Biochemist: Which surface of the target does the binder cover? The target is an HD-GYP domain-containing protein from Nitriliruptor sp., and the binder is a 76-residue minibinder.

Target sequence: MDDEYERLVSGFVKAIEIKDLYTRGHSERVSQLSVHVAEELGVGYEERRITKYAALLHDVGKVGVPLCIINKPGPLDDDEFAKMQEHPTIGVEILHDIDFLEPAIDIVRYHHERLDGRGYPHGVDEQHLSRLVRIVTAVDAFDAMTSTRSYRRALSVEEAIAELERCSGPQFDAEVVAALTVCVRRLEWQPTVDFASEAALHGAEIPNAPVGELRRSRGALPPRRERRADASSTRTSRSWGTS

Starting binder sequence: MDLDERFEMGLAFLRLLRRLGVVSRRMIRRFLKFRRKALGGDPDAREDFRDIVRDLESNENFRDFDFSEFFLLLFR

Backbone model:
């Protein structure tokens, strides 16, 4: 029974690989680390199962985002960002009728929301963000920061932890970030520093050399209103978690 | 997994494949016809399913990916 569900979920993950090589390696790492963080926080077995599948599938909606946006080697403009922001909603559209995934749907829907309500796609705040959502959100951002991209180098684990801690409170749940920190240090978690190795696995051509920072508009960036009004928008504009 | 859940899973997978350009809306309509026949006890449902599997197996543009295996797992 569990083997059947795992093989079916694996089918979805494999199909996504057609379009976005980053998502497969990313999804597996986010799934593994999220389950460790959930266990550190005392989350029960069934919720850890839900976390495993939701993390594997959290980016499934990227199949509806143009490839030129996903792989752009620089910041997204406002129109491109609006299209990227659709992937949580597209993911829910793909998965919502699958009964055993029903408990996972809010993770897919909200993994780019912020505790302060300035995330996307709906701008919901901490009242609507379950612990499982908060776990996957933080781990997703952590993996993005510690992975080499076409447009920037990976941060070290300690650099990524420092960034998550700076963003705790308004963006990330502080208890979740603390548990994540314990997990990555205990596991001796390693950054994903070789973009070419991941690309070569699927024969993809590598875009132009990276030119710096993570594209802020992919991750848990501030809502457009906050970004325009926030004096510290430069720091928040480097939001993590975009894939 | 009950039969209704299997149909929703299959439909979700086809919608994913459509967004990827692997199948068209026509394949989705064929699957919905298969579902309607199967739930109604129509013996022709098996032939409709075989035709769907055959067309998924013969997709030359995606030869490294056998999408029919997902449906064979789901309905076997």
């Amino acid at each position: 029974m569990d083997d059947e569900y795992e093989r079916l979920v694996s089918g979805f993950v494999k199909a996504i690989e057609i379009k976005d090589l980053y998502t497969r390696g990313h999804s597996e790492r986010v799934s593994q680390l999220s389950v460790h963080v959930a266990e550190e926080l005392g989350v029960g077995y069934e919720e850890r199962r839900i976390t495993k599948y939701a993390a594997l599938l959290h980016d499934v909606g990227k199949v509806g985002v143009p490839l030129c946006i996903i792989n752009k080697p620089g910041p997204l403009d406002d129109d491109e960002f609006a299209k990227m922001q659709e992937h949580p909603t597209i993911g829910v559209e793909i998965l919502h009728d699958i009964d055993f995934l029903e408990p996972a749907i809010d993770i897919v829907r909200y993994h780019h929301e912020r505790l302060d309500g300035r995330g996307y796609p709906h701008g919901v705040d901490e009242q609507h963000l379950s612990r499982l959502v908060r776990i996957v959100t933080a781990v997703d951002a952590f993996d993005a920061m510690t992975s080499t991209r076409s447009y920037r180098r990976a941060l070290s684990v300690e650099e990524a932890i420092a960034e998550l801690e700076r963003c705790s409170g308004p963006q990330f749940d502080a208890e979740v970030v603390a548990a994540l920190t314990v997990c990555v240090r205990r596991l001796e978690w390693q950054p994903t520093v070789d973009f070419a190795s991941e690309a070569a696995l699927h024969g993809a051509e590598i875009p132009n050399a990276p030119v710096g920072e993570l594209r802020r508009s992919r991750g848990a960036l501030p809502p457009r209103r906050e970004r325009r009004a926030d004096a510290s928008s430069t720091r928040t504009s480097r939001s993590w978690g975009t894939s | 997994m009950d039969l209704d859940e299997r149909f929703e899973m299959g439909l979700a997978f086809l919608r994913l494949l459509r967004r990827l350009g692997v199948v068209s809306r026509r394949m989705i309509r064929r699957f919905l016809k298969f579902r309607r026949k199967a739930l109604g006890g129509d013996p022709d449902a098996r032939e409709d399913f075989r035709d769907i599997v055959r067309d998924l197996e013969s997709n030359e543009n995606f030869r490294d990916f056998d999408f029919s295996e997902f449906f064979l797992l789901l309905f076997r």

Structural biologist: It covers a mostly helical, hydrophobic patch. The target's N-terminal helix supplies L8, F12, A15 and I18, joined by V63, I94 and the loop residue I98. Its acidic E4, E93, D97 and D99 line the edges. The binder meets this surface mainly with helices 1 and 4. All structures and effects here are a model's predictions, plausible but untested by experiment.

Biochemist: How would A12V+R19K in the binder change the interaction?

Structural biologist: It would weaken it greatly, the model predicts. In the parent, our best design so far, helix 1 sets A12 against target F12 and I98, while R19 lies across target V63, I90 and I94 and pairs with E93. Valine adds branching and lysine shortens the charged side chain. The variant cannot be placed reliably, so either change could be responsible.

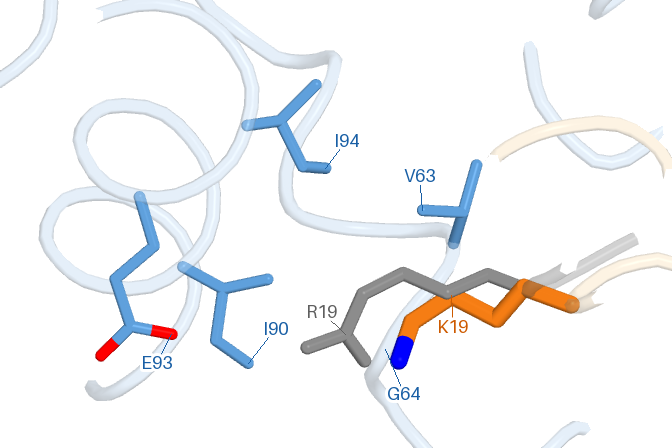
R19K beside target V63, I90, E93 and I94, with the old side chain gray, the new one orange and target residues blue. The close-ups each come from a single predicted structure, whose polar contacts are dashed; the discussion ignores those that don't recur across predictions.

Biochemist: Does R19F+F70Y bring about stronger binding than the parent's?

Structural biologist: No, predicted binding about matches it. F19 gives up the salt bridge but still covers the same hydrophobic target residues and reaches G64. On helix 4, Y70 keeps the old ring's contacts with target L8 and F12, adding G11 and a hydrogen bond to the L8 backbone. Gains and losses may cancel.

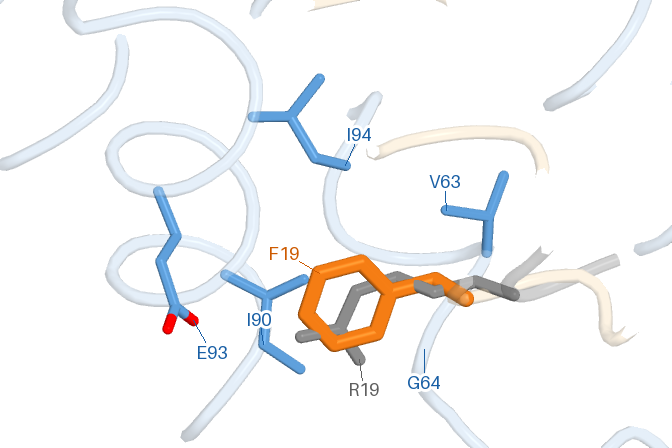
R19F with target V63, G64, I90, E93 and I94.

Biochemist: Could you say whether M9L+F70L is favourable?

Structural biologist: No, it is predicted to be very unfavourable. Binder M9 and F70 both rest on target L8 and F12, with M9 extending to I98 and F100. Leucine is hydrophobic too, but may lack methionine's reach and phenylalanine's flat face. No dependable pose emerges to check that.

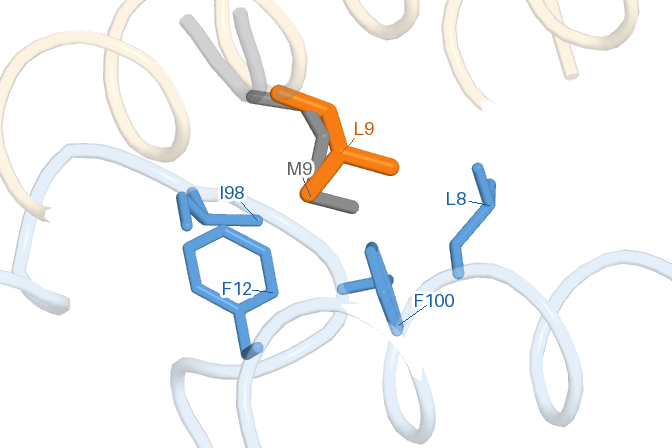
M9L with target L8, F12, I98 and F100.

Biochemist: What would E5H+L16W do to the interaction?

Structural biologist: It would weaken it sharply in the model. Binder E5 lies near the like charge of target D99 and hydrogen-bonds to the F100 backbone. Binder L16 sits among target F12, V63 and I94, where tryptophan may be too bulky. The variant's placement is uncertain, so that remains an inference.

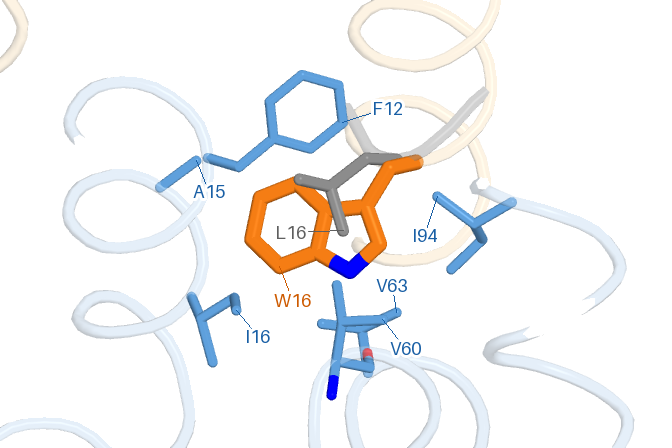
L16W, laid onto the parent's pose, with target F12, A15, V60, V63 and I94.

Biochemist: Does A12W+F70A give stronger binding?

Structural biologist: No, predicted binding is far weaker, and the binder has no convincing pose. Both positions face target F12. A large ring at 12 could crowd it, while removing the ring at 70 could leave it and target L8 poorly covered.

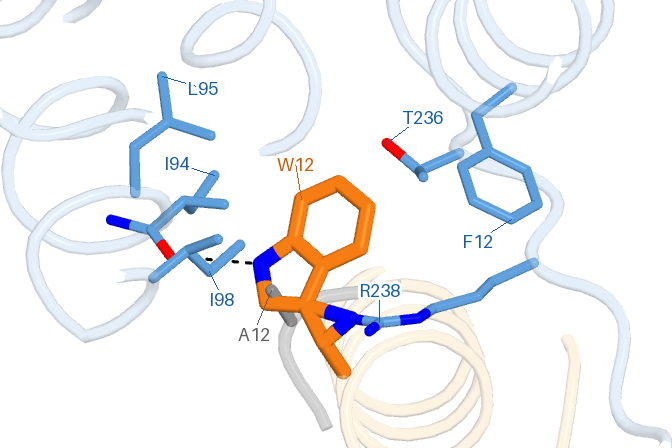
A12W with target F12, I94, L95 and I98.

Biochemist: Is R19A+F70L a favourable pair?

Structural biologist: No, the prediction is strongly unfavourable, again without a reliable complex. Alanine cannot form R19's salt bridge to target E93, and leucine removes the ring against target L8 and F12. Every variant so far without an aromatic residue at 70 fares badly, though each carries another change.

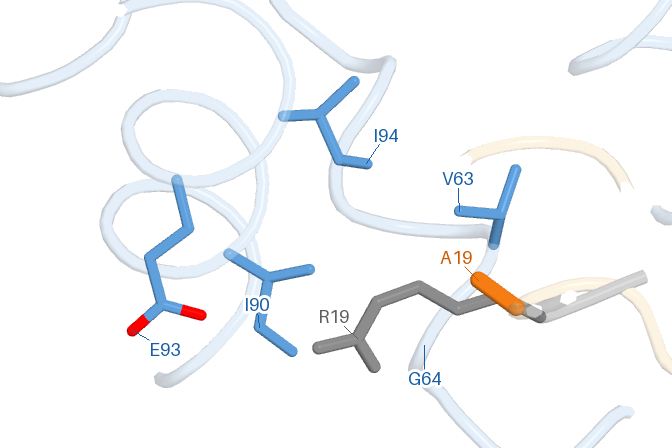
R19A with target V63, I90, E93 and I94.

Biochemist: How would E8Q+R19A affect the interaction?

Structural biologist: It is predicted to strengthen it, and this variant becomes the parent. On helix 1, E8 sits close to target D97, acid beside acid. Neutral Q8 removes that repulsion, and its amide can donate hydrogen bonds. It bonds to the backbone of target D97 and D99 and to the D99 side chain, and touches I98. A19 retains only target V63. The glutamine is the likelier source of the gain, though neither change appears alone.

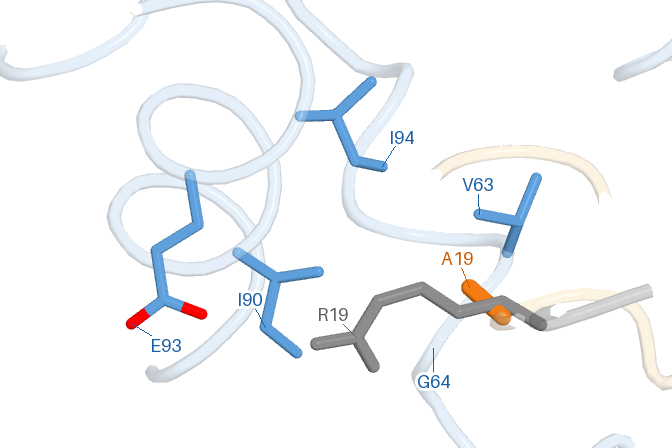
R19A beside target V63, G64, I90, E93 and I94.

Biochemist: Does L16F+E69H bind more strongly than this new parent?

Structural biologist: No, computed binding weakens greatly. F16 keeps leucine's contacts with target F12, A15, V60 and I94 and adds V63, but binder F62 and F67 lose target I18. Position 69, on helix 4, makes no steady contact either way. The larger ring may shift the binder, although the contacts hardly explain so large a loss.

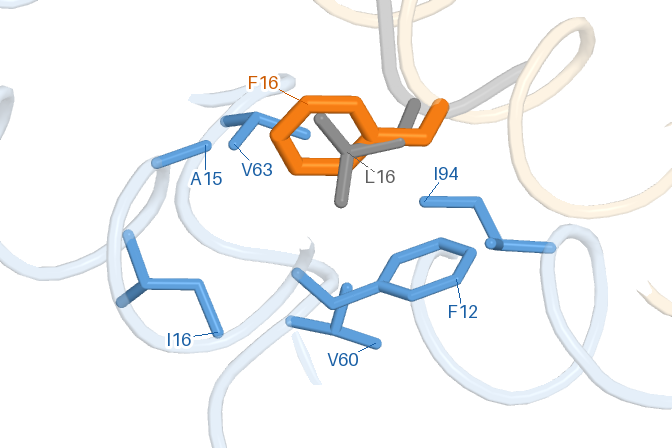
L16F with target F12, A15, V60, V63 and I94.

Biochemist: Would you call E5D+R15H favourable?

Structural biologist: No, it is predicted to be highly unfavourable. In this parent, E5 hydrogen-bonds to target Y5. R15, also on helix 1, lies against target I94, bonds to its backbone and forms a salt bridge with D97. Both replacements are shorter, and histidine is mostly uncharged, so those links may be lost. The model offers no trustworthy pose.

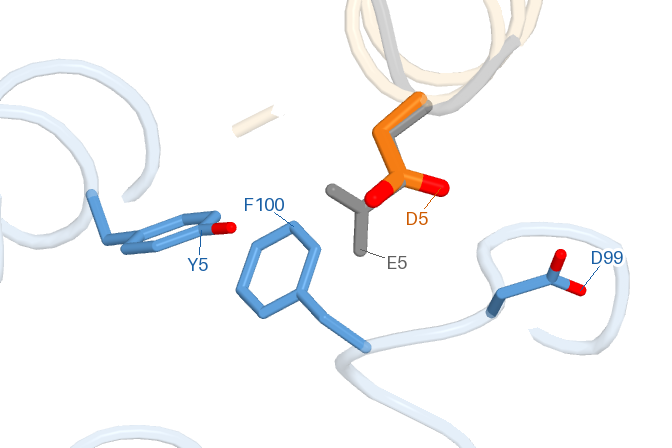
E5D with target Y5, D99 and F100.

Biochemist: How would A12I+R15Q alter the interaction?

Structural biologist: It would weaken it greatly, by prediction, leaving the binder's position unresolved. Isoleucine puts a branched side chain where alanine meets target F12 and I98, and glutamine cannot form the salt bridge with target D97. Either could hurt.

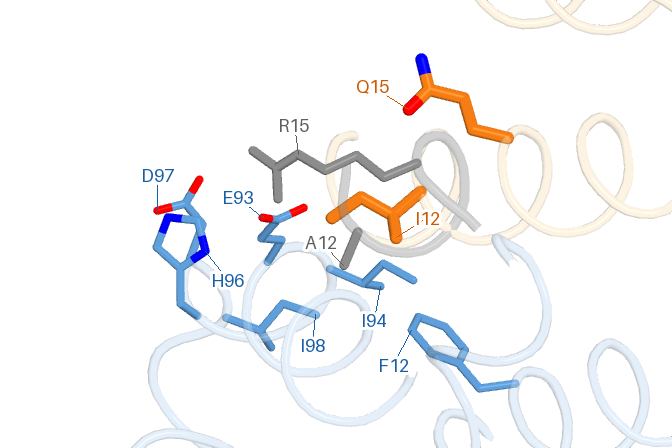
A12I+R15Q with target F12, I94, D97 and I98.

Biochemist: Does A12N+F13M strengthen binding?

Structural biologist: No, modelled binding weakens. N12 keeps alanine's contacts and adds hydrogen bonds to target D97 and the I94 backbone. Next door, M13 still touches target F12 but trades A15 for G11. Elsewhere, binder E5 loses its bond to target Y5. The new bonds may not repay burying a polar group and losing a ring.

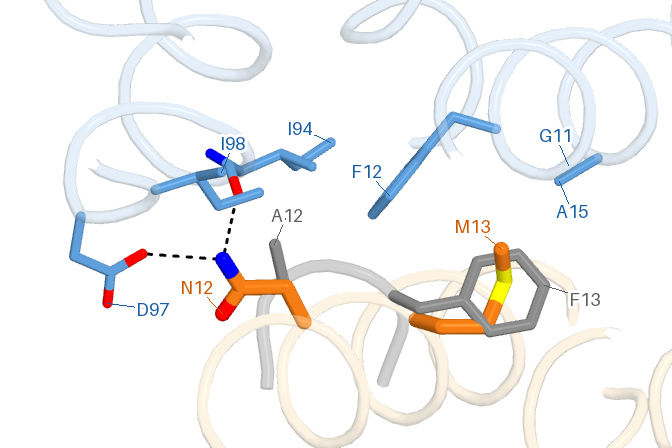
A12N+F13M with target G11, F12, A15, I94, D97 and I98.

Biochemist: Is A19K+L74W favourable for binding?

Structural biologist: No, it is expected to be very unfavourable. Binder K19 reaches past target V63 to I90 and I94 and restores the salt bridge with E93. On helix 4, however, W74 only grazes target L8, which leucine rests against. Binder L16 also loses target V60. The restored charge pair does not rescue this variant.

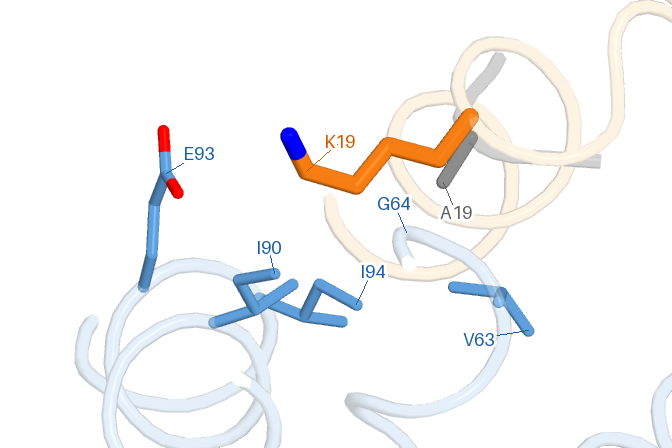
A19K with target V63, I90, E93 and I94.

Biochemist: What would A19K+L74I do to the interaction?

Structural biologist: It would weaken it greatly in the prediction. Lysine makes the same contacts, and I74 keeps touching target L8, yet binder L16 again loses target V60 and binder F67 loses target I18. Lysine at 19 is the shared suspect, perhaps because its charge sits near hydrophobic surface, but position 74 may also need leucine's shape.

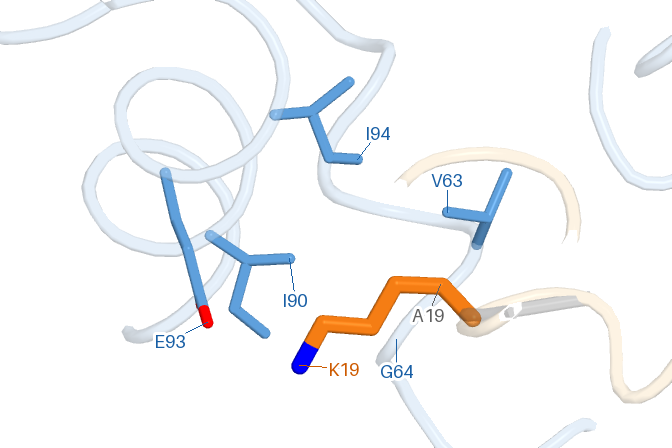
A19K beside target V63, G64, I90, E93 and I94.

Biochemist: Does L16F+L20A bring about stronger binding?

Structural biologist: No, predicted binding stays about level, so the parent stands. F16 adds contacts with target I16 and V63. One helical turn along, L20 covers target A15, K19 and V63, whereas A20 only brushes V63. Shrinking one side chain might offset the cost of enlarging its neighbour.

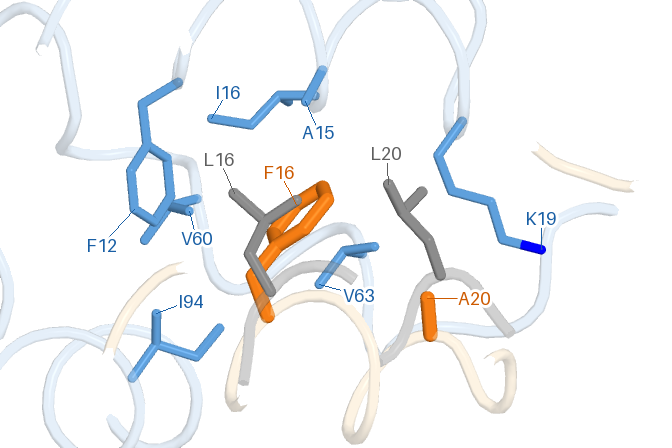
L16F+L20A with target F12, A15, I16, K19, V63 and I94.

Biochemist: Could you say whether L20A+L72R is favourable?

Structural biologist: Yes, it is predicted to be favourable, and it becomes the parent. A20 keeps target V63 while giving up A15 and K19, and binder F65 gains target G11. Position 72, on helix 4, has no steady target contact as leucine or arginine. A smaller residue at 20 may let helix 1 settle better, and arginine may suit solvent or the acidic target, but the contacts do not establish the cause.

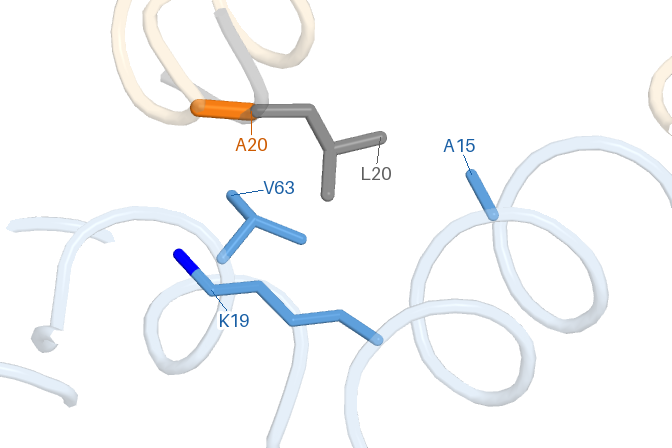
L20A with target A15, K19 and V63.

Biochemist: From that parent, how would M9L+L16F change the interaction?

Structural biologist: It is predicted to weaken it. L9 keeps target L8 and I98 but loses F12. F16 adds only target I16 to what leucine already covers. Binder F70 also loses target F12, and binder L73 loses target R7. Poorer coverage of F12 is a plausible cost.

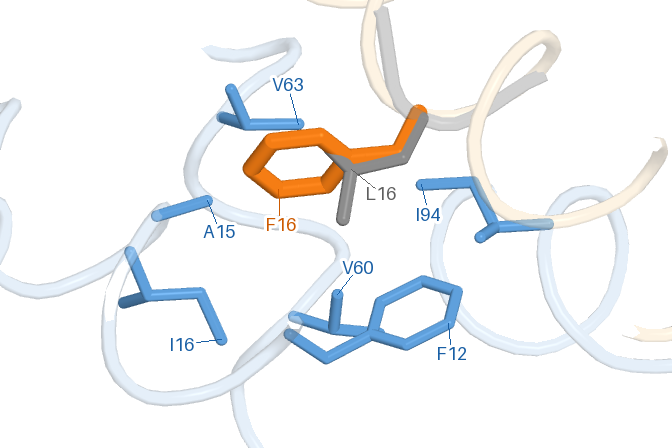
L16F with target F12, A15, I16, V60, V63 and I94.

Biochemist: Does L16F+E69H give stronger binding on this background?

Structural biologist: No, predicted binding weakens, though less than with the earlier parent. F16 again adds target I16, binder L73 loses target R7, and position 69 stays without a steady partner. The milder loss fits the idea that A20 helps accommodate the ring, without proving it.

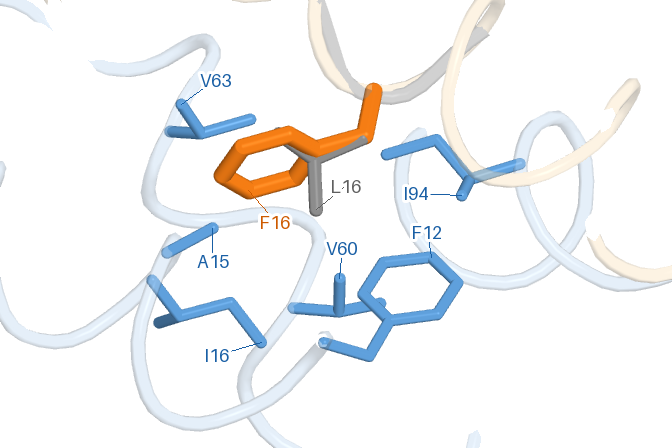
L16F, with the old binder laid onto the new pose, among target F12, A15, I16, V60, V63 and I94.

Biochemist: Is M9L+E69H favourable?

Structural biologist: No, it is computed to be strongly unfavourable. L9 again falls short of target F12. Binder Q8 loses its bond to the target's D97 backbone and binder R15 loses target I94, though binder F67 gains target A15 and I18. Methionine may seat helix 1 better. Still, every variant with E69H also does worse, so an indirect effect there is possible.

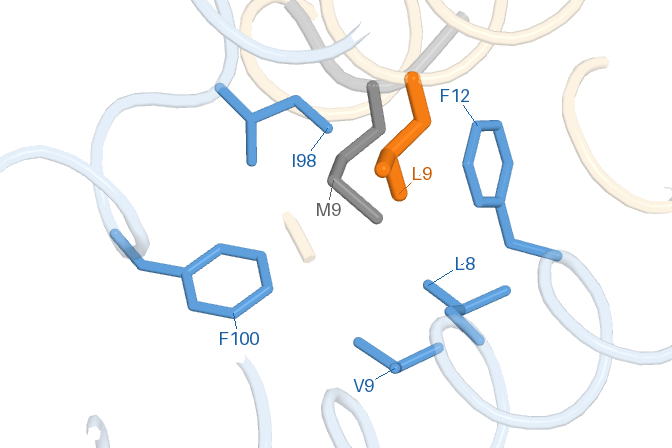
M9L with target L8, V9, F12, I98 and F100.

Biochemist: Which design is best overall?

Structural biologist: The one carrying E8Q+R19A+L20A+L72R. It is predicted to bind better than the starting design, with a confidently modelled interface.

Its sequence is: MDLDERFQMGLAFLRLLRAAGVVSRRMIRRFLKFRRKALGGDPDAREDFRDIVRDLESNENFRDFDFSEFFRLLFR

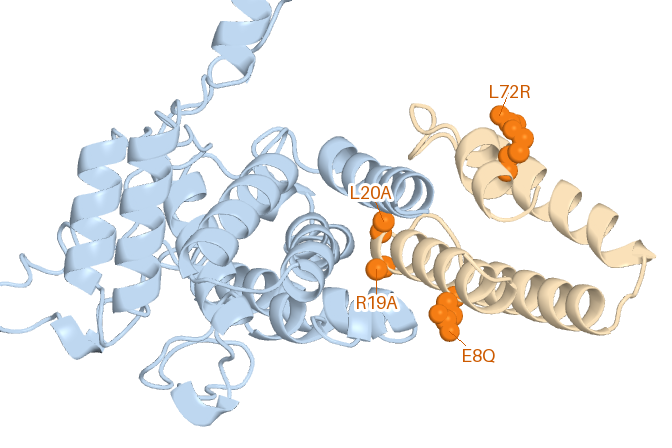
The final complex, with the target pale blue, the binder pale orange and side chains that differ from the start as orange spheres.

Biochemist: So what does this target want from a binder?

Structural biologist: The predictions favour close hydrophobic coverage of target L8 and F12. On the binder, that means flexible methionine at 9, small alanine at 12, phenylalanine at 13, leucine at 16 and an aromatic ring at 70, with L73 and L74 also against target L8. At the acidic edge, they favour neutral, hydrogen-bonding glutamine at 8 and arginine at 15 for target D97, while binder E5 and R6 meet target Y5 and E4. Alanines suffice at 19 and 20, and the salt bridge to target E93 appears dispensable.

They argue against an acid at binder position 8, anything larger at 12, leucine at 9, loss of the ring at 70 and lysine at 19. Extra bulk at 16 at best breaks even. Because the changes come in pairs, each preference is an inference, and added contacts alone do not ensure stronger predicted binding.